Student: What is the target?

Tutor: Glucose 1-dehydrogenase from Lactobacillales, possibly just one domain of it. The site is mostly loops, bordered by helices, and the binder is a nanobody of 123 residues.

Student: Here is the target sequence: MGKLANKVAIVTGGASGIGKGIAELYAKEGAKVVVADYNLAGAQAVVQAIETNGGIATAFEVDVAVNAKMLALVHYAINTYGTIDILVNNAGIMDHNEPVAEIQTEKFEHIFAVNVYSVMYGMRAVVDYWLAEDKPGNIINVTSIGGLLTGVAGTTYTASKHAVTAMTKSTAFMYVNKGIRVNGIAPGGVATNIASTMTDLSDFGNSRIGQVAALNPRIGQPNEIATVAVFLASDDASFVTGTIIVADGGFTAGLL

And the starting nanobody: QVQLVESGGGLVQAGGSLRLSCAASGADVTFADMTWFRQAPGKEREFVAAVNFGDGRTTYLPSVKGRFTISRDNAKNTVYLQMSSLKPEDTAVYYCGGELATVTFGGSSPYYWGQGTQVTVSS

Structure prediction before any mutation:
């Protein structure tokens, strides 16, 4: 029996990167996992890997920026597995390190829709369910060290992740007496394997961010975030709520 | 601009074999893993096989396990699908997809798709 035995979890952005790592490790720990992603085929590949290892999962195609689709995701989890115990809000997109003068309004709005509104939609949907059913619940929001300080991404991404940090703390506070725990994980730089250089970065933004990069001792792997997500989802974290756990290999230890 | 290009499809008799390949081009990028999918007419895309580029671990759709073999060439960012003992129900457009190996600070890794190659298995 694993640490999450018989729990039902939704993981958004579960087809790749950190979300894939969380989905796979949750299933290994005995959870039934809805792997939710815009990329249905990628989510199906994760489900197949989980099932090959004896786990239980299903794939669900979702645009997290659309409230109706987030509601459908939560209803799907309940209809498929009978309940929802854990929501992991992991879906998110980076900017291209743009400083404020280079921000395009439409890109700003899109990043906020994916990174911020999706978290509100998901949290509202599961909290509504838990309150109506008088059930405990657990939310884990994948934020970023860019949600606690600046210097690792552009202005839009940084603002979006600070908003998620605020919503995490506020929601934990509001529902602390309802058996609902809400925590965040702030990753540092995480790579899925051997890292590639991103293209189309702002030259000005990259030059500023590059001055901070020398403090980063190393790049982490998705599993190194996934183990924190397991802890926060488990009964071992029963006294932990309203906090953001930094998982960055020490990158920000001298800055926060 | 990163592109994934599939090749090796075609018409084959039941019981026959084909080898598909999928190559990355257009930019100097590395993939974390690569996956074959297929889509038959009127059906949803279906996972077929995947390979992790870091450790070589493979995963297969149960109905193709033992008949299909996925393999990789990390030096060329290329993945192959050796298909044998082909059946009419294997008829589909076969797509490759790949998750980019990149560094994020809490964001998602980019994912790329090829245009597909047709495999037709006649009885």
């Amino acid at each position: 029996m694993g640490k999450l035995a018989n729990k039902v979890a939704i993981v958004t952005g579960g087809a790749s990167g950190i979300g894939k790592g969380i989905a796979e490790l949750y299933a290994k720990e005995g959870a039934k996992v809805v792997v939710a992603d815009y990329n249905l085929a990628g989510a199906q590949a994760v489900v197949q890997a989980i099932e090959t290892n004896g786990g239980i999962a299903t794939a669900f195609e979702v645009d997290v920026a659309v409230n109706a689709k987030m509601l459908a995701l939560v209803h799907y989890a309940i209809n498929t597995y009978g309940t929802i115990d854990i929501l992991v809000n992991n879906a998110g997109i980076m900017d291209h390190n743009e400083p404020v003068a280079e921000i395009q309004t439409e890109k700003f709005e899109h990043i906020f829709a994916v990174n911020v509104y999706s978290v509100m939609y998901g949290m509202r949907a599961v909290v509504d369910y838990w309150l109506a059913e008088d059930k405990p619940g657990n939310i884990i929001n994948v934020t970023s060290i860019g949600g606690l300080l600046t210097g690792v991404a552009g202005t839009t991404y940084t603002a979006s992740k600070h908003a998620v940090t605020a919503m995490t703390k506020s929601t934990a506070f509001m529902y602390v007496n309802k058996g609902i725990r809400v925590n965040g994980i702030a990753p540092g730089g995480v790579a899925t394997n051997i890292a590639s250089t991103m293209t189309d970065l702002s030259d000005f933004g990259n030059s500023r961010i590059g001055q901070v990069a020398a403090l980063n001792p190393r790049i982490g792997q998705p599993n190194e975030i996934a183990t924190v997500a397991v802890f926060l989802a488990s009964d071992d974290a029963s006294f932990v709520t309203g906090t953001i756990i930094v998982a960055d290999g020490g990158f920000t230890a001298g800055l926060l | 601009q990163v592109q994934l290009v599939e090749s090796g499809g075609g018409l084959v008799q039941a019981g026959g074999s084909l080898r598909l390949s999928c190559a990355a081009s257009g930019a100097d990028v590395t993939f974390a893993d690569m996956t074959w999918f297929r889509q038959a007419p009127g059906k949803e895309r279906e996972f077929v096989a995947a390979v992790n580029f870091g450790d070589g671990r493979t995963t297969y759709l149960p109905s193709v396990k033992g008949r299909f073999t996925i393999s990789r060439d990390n030096a060329k960012n290329t993945v192959y699908l050796q298909m044998s003992s082909l059946k009419p129900e294997d008829t589909a457009v076969y797509y490759c997809g790949g998750e980019l190996a990149t560094v994020t600070f809490g964001g998602s890794s980019p994912y790329y798709w090829g245009q597909g190659t047709q495999v037709t298995v006649s009885s």

How should I read the results?

Tutor: All structures and effects are computed from models of the complex, not measured. Numbering runs sequentially along each chain, without an antibody scheme. Each variant is built on the best design so far, the reference, and compared with it.

Student: What does alanine in place of Ser108, in CDR3, do?

Tutor: Computed binding goes down. Ser108 hydrogen-bonds to the backbone of target Gly92 through both its backbone and its side chain. Alanine lacks the hydroxyl, which may explain why the variant has no reliable pose. Serine stays.

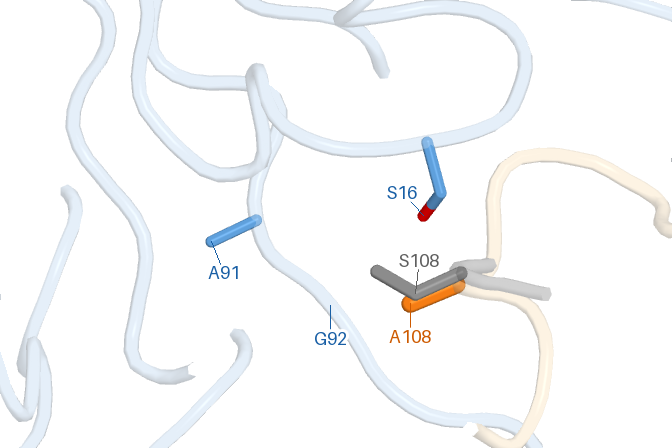
Alanine in place of Ser108 near target Ser16, Ala91 and Gly92, with the old side chain gray, the new one orange and target residues blue. The close-ups each come from a single predicted structure, whose polar contacts are dashed; the description keeps to bonds found in a majority of the models.

Student: What about tryptophan in place of Thr35, in CDR1, with tyrosine in place of Thr104, in CDR3?

Tutor: The pair sends computed binding far down and is dropped. Thr35 has no consistent contact, while Thr104 rests against target Met94 and shares a backbone hydrogen bond with target Val190. The model cannot place the variant confidently. Either large ring might crowd the interface, but their effects cannot be separated.

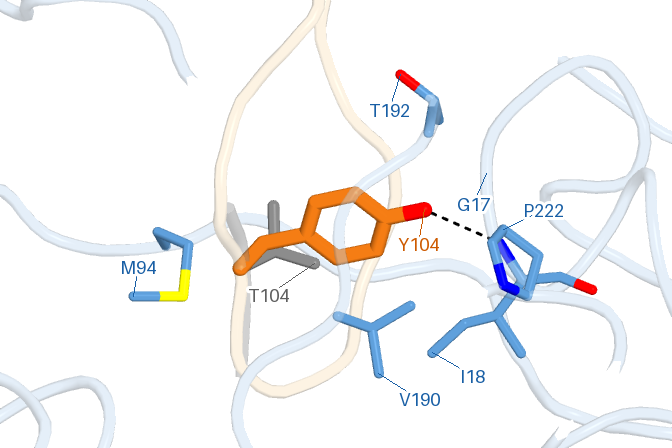
Tyrosine in place of Thr104, with target Ile18, Met94, Val190 and Thr192.

Student: And tyrosine in place of Gly107, in CDR3?

Tutor: Computed binding goes down sharply. The glycine's backbone hydrogen-bonds to target Tyr157, and with tyrosine no dependable pose emerges. The loop may need glycine's small size or flexibility, so the reference stands.

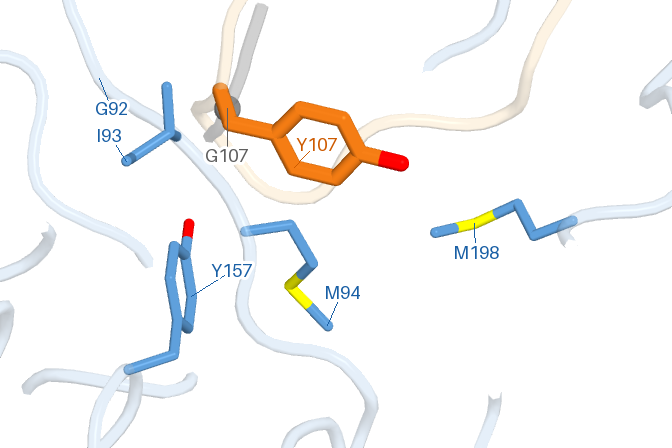
Tyrosine in place of Gly107, with target Ile93, Met94 and Tyr157.

Student: How does glutamine in place of Phe105, also in CDR3, fare?

Tutor: Again computed binding goes far down. Phe105 nestles among target Ile145, Val152, Gly188, Gly189 and Phe251, with backbone hydrogen bonds to target Ser144 and Tyr157. Flexible, polar glutamine probably cannot replace a ring in this largely nonpolar pocket, and the pose becomes uncertain. Phenylalanine is retained.

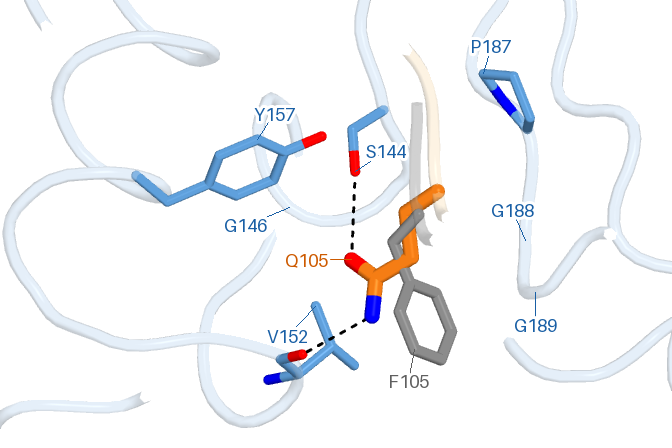
Glutamine in place of Phe105, with target Ser144, Val152, Tyr157 and Gly188.

Student: What happens with asparagine in place of Ser109, in CDR3?

Tutor: Computed binding goes up, making this the reference. Both side chains only graze target Ser16, so the contacts don't explain the gain.

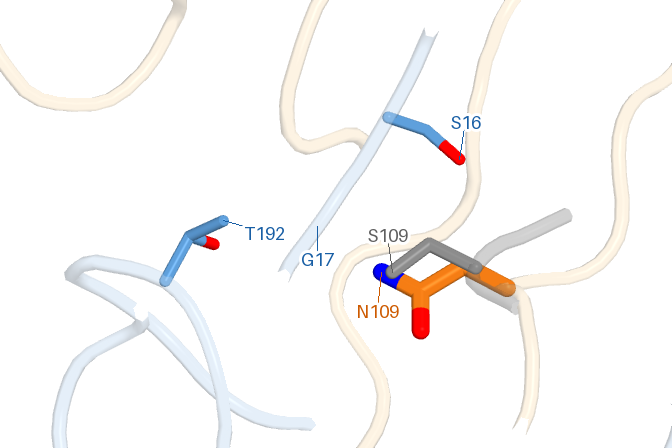
Asparagine in place of Ser109, with target Ser16, Gly17 and Thr192.

Student: Suppose we put isoleucine in place of Thr35 and tyrosine in place of Phe105?

Tutor: Computed binding goes up by a large margin, and both are carried forward. Where Thr35 only brushes target Ala41, the more hydrophobic isoleucine presses against it. Tyr105 preserves the ring, both backbone hydrogen bonds and most of the pocket contacts, though not those with target Met94 and Phe251 in this model. Better nonpolar packing at position 35 is plausible, but neither substitution can be credited alone.

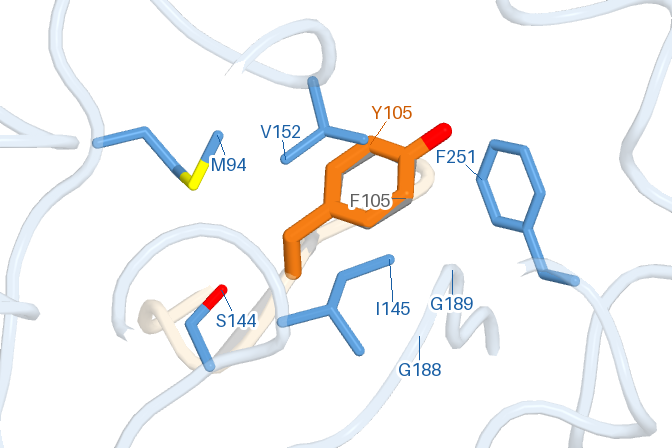
Tyrosine in place of Phe105, with target Ser144, Ile145, Val152 and Phe251.

Student: What about glutamate in place of Asp33, in CDR1, with tryptophan in place of Gly107?

Tutor: Together they bring computed binding down, so neither is kept. Glutamate maintains aspartate's salt bridge with target Lys20. Tryptophan keeps the backbone bond to target Tyr157 and adds packing against that residue, Ile93 and Met94. However, binder Thr30 loses its hydrogen bond to target Ser196. Either substitution could be responsible, and added contacts need not mean a better design.

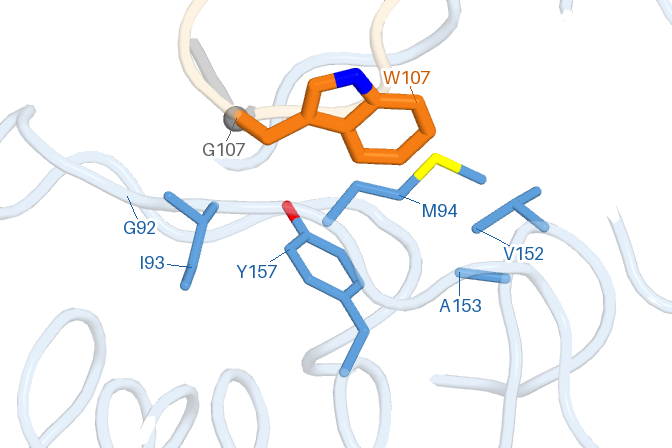
Tryptophan in place of Gly107, with target Ile93, Met94 and Tyr157.

Student: And leucine in place of Asn109?

Tutor: Computed binding goes down, and asparagine stays. Both residues merely skim target Ser16 and Gly17. Elsewhere, binder Leu100 gains contact with target Met198, while binder Glu99 loses its hydrogen bond to the target's Gly17 backbone. The effect may be indirect, through the shape of CDR3.

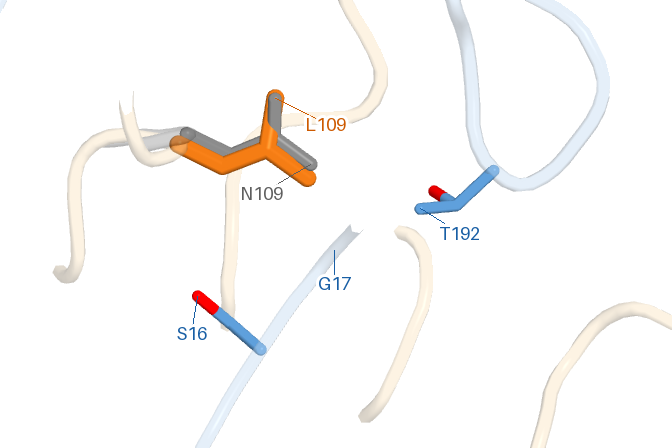
Leucine in place of Asn109, with target Ser16, Gly17 and Thr192.

Student: What does aspartate in place of Tyr105 do?

Tutor: It drives computed binding steeply down. The tyrosine fills the pocket by target Ile145 and Val152, whereas the aspartate variant has no trustworthy pose. Burying a charge is costly, and the glutamine result suggests that losing the ring matters too. Tyrosine remains.

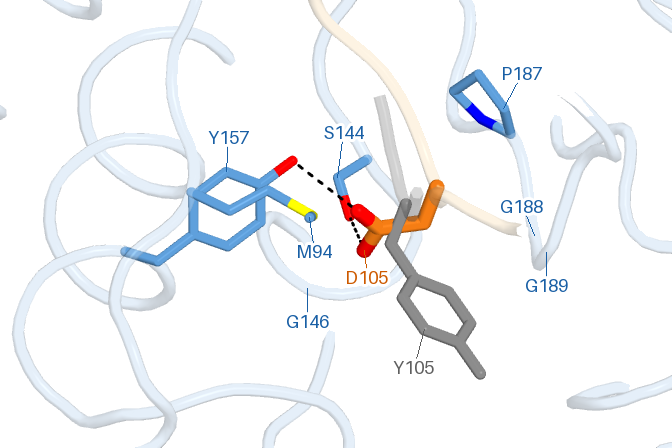
Aspartate in place of Tyr105, with target Ser144, Tyr157, Gly188 and Gly189.

Student: How about asparagine in place of Ser108?

Tutor: Computed binding holds about level, so the reference keeps serine. Asparagine makes both bonds to target Gly92 and adds one to target Ser16, but the bond from binder Glu99 to target Gly17 disappears. Alongside the alanine result, this suggests the position needs a side chain that can hydrogen-bond.

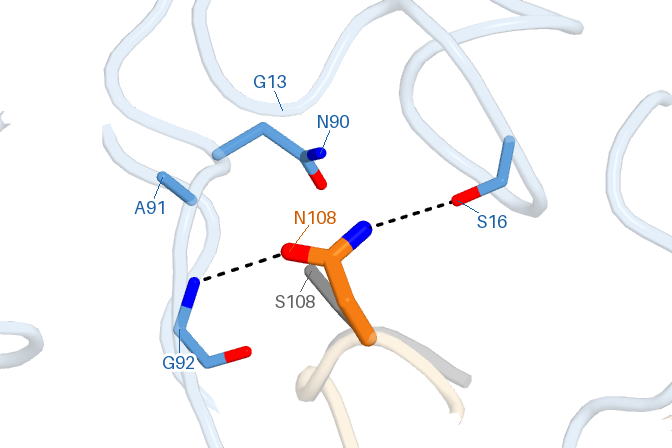
Asparagine in place of Ser108, with target Ser16, Ala91 and Gly92.

Student: And isoleucine in place of Tyr111, in CDR3?

Tutor: Computed binding goes down a long way, and tyrosine is kept. Both residues lie against target Asn39, but binder Ile35 loses its packing on target Ala41. Perhaps the ring helps hold neighboring binder residues in position.

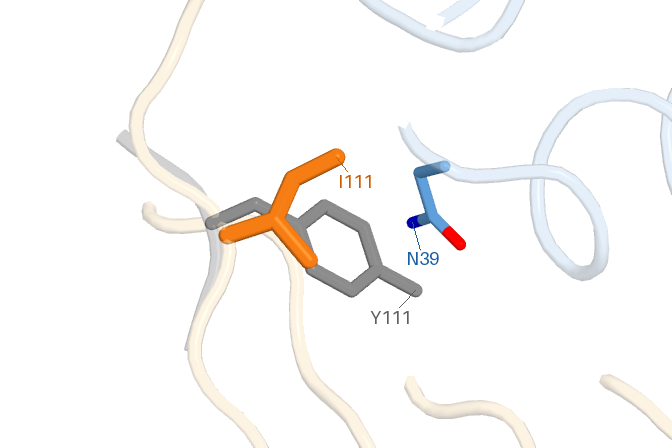
Isoleucine in place of Tyr111, with target Asn39.

Student: What comes of glycine in place of Ala32, in CDR1?

Tutor: Computed binding goes up, and this becomes the reference. Alanine leans on target Thr192, while glycine only lightly touches Thr192 and Asn193. Yet binder Thr30 and Ala101 now pack against target Asn193, and the backbone of binder Phe31 hydrogen-bonds to it. Removing the methyl group may let CDR1 settle closer to that loop.

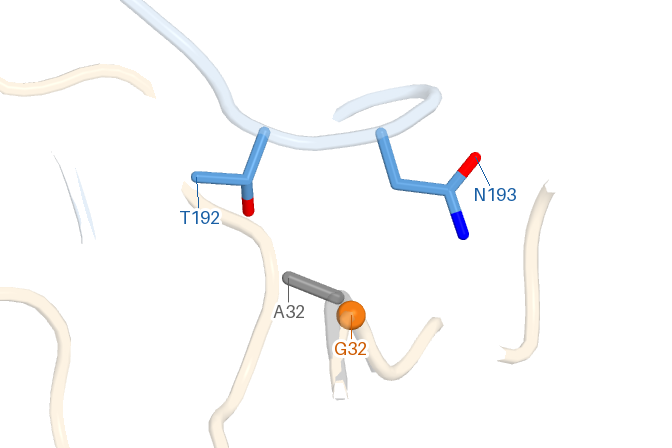
Glycine in place of Ala32, with target Thr192 and Asn193.

Student: What about asparagine in place of Asp33?

Tutor: Down goes computed binding, and by a lot. The salt bridge with target Lys20 gives way to a faint contact. Binder Thr30 and Phe31 also lose their hold on target Asn193, and binder Glu99 its bond to target Gly17. Since the two side chains are similar in size, the charge probably anchors this region. Aspartate stays.

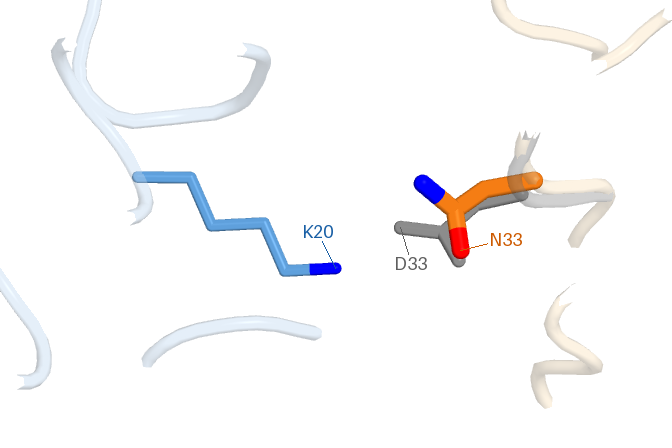
Asparagine in place of Asp33, with target Lys20.

Student: And proline in place of Val103, in CDR3?

Tutor: With proline, computed binding goes down, so valine remains. Valine touches target Gly189 and Ile219; proline keeps Ile219 but trades Gly189 for Ala191 and Ala195. Binder Ala101 loses its backbone bond to target Ser196, and the contacts of binder Thr30 with target Asn193 and binder Glu99 with target Gly17 also go. Proline's rigid ring may distort the loop.

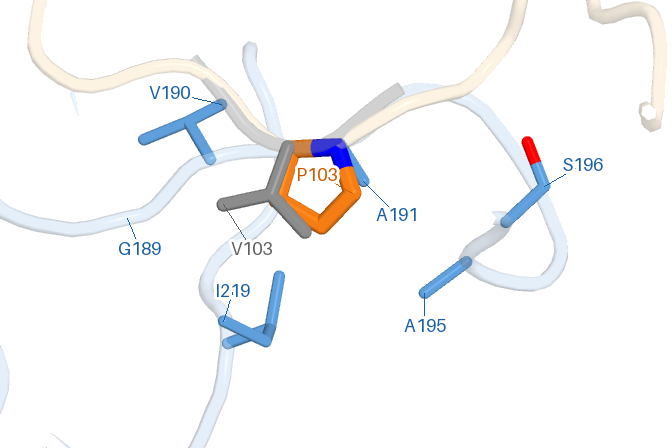
Proline in place of Val103, with target Gly189, Ala191, Ala195 and Ile219.

Student: Which design is best overall?

Tutor: The one with Gly32, Ile35, Tyr105 and Asn109. Its computed binding is far above the start's, and its interface is confidently modelled.

Its sequence is: QVQLVESGGGLVQAGGSLRLSCAASGADVTFGDMIWFRQAPGKEREFVAAVNFGDGRTTYLPSVKGRFTISRDNAKNTVYLQMSSLKPEDTAVYYCGGELATVTYGGSNPYYWGQGTQVTVSS

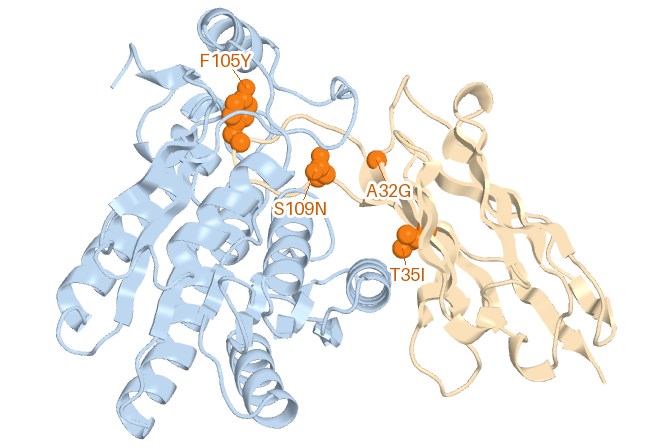
The whole final complex, with the target pale blue, the binder pale orange and side chains that differ from the start as orange spheres.

Student: So what does this target want from a binder?

Tutor: The predictions favor a CDR3 with an aromatic ring at 105, in the pocket by target Ile145, Val152 and Phe251, and a hydrogen-bonding side chain at 108, facing target Gly92. They also favor valine at 103, glycine at 107, asparagine at 109 and tyrosine at 111.

In CDR1 they favor glycine at 32, a negative charge at 33 opposite target Lys20 and, less certainly, isoleucine at 35 against target Ala41. Binder Phe37, Phe47, Thr59 and Pro62 cover the target helix from Ala41 to Ala49, though no variant tests them.

They argue against glutamine or aspartate at 105, neutralizing 33, proline at 103 and large rings at 107, and less clearly against rings at 35 or 104, which appear only as a pair.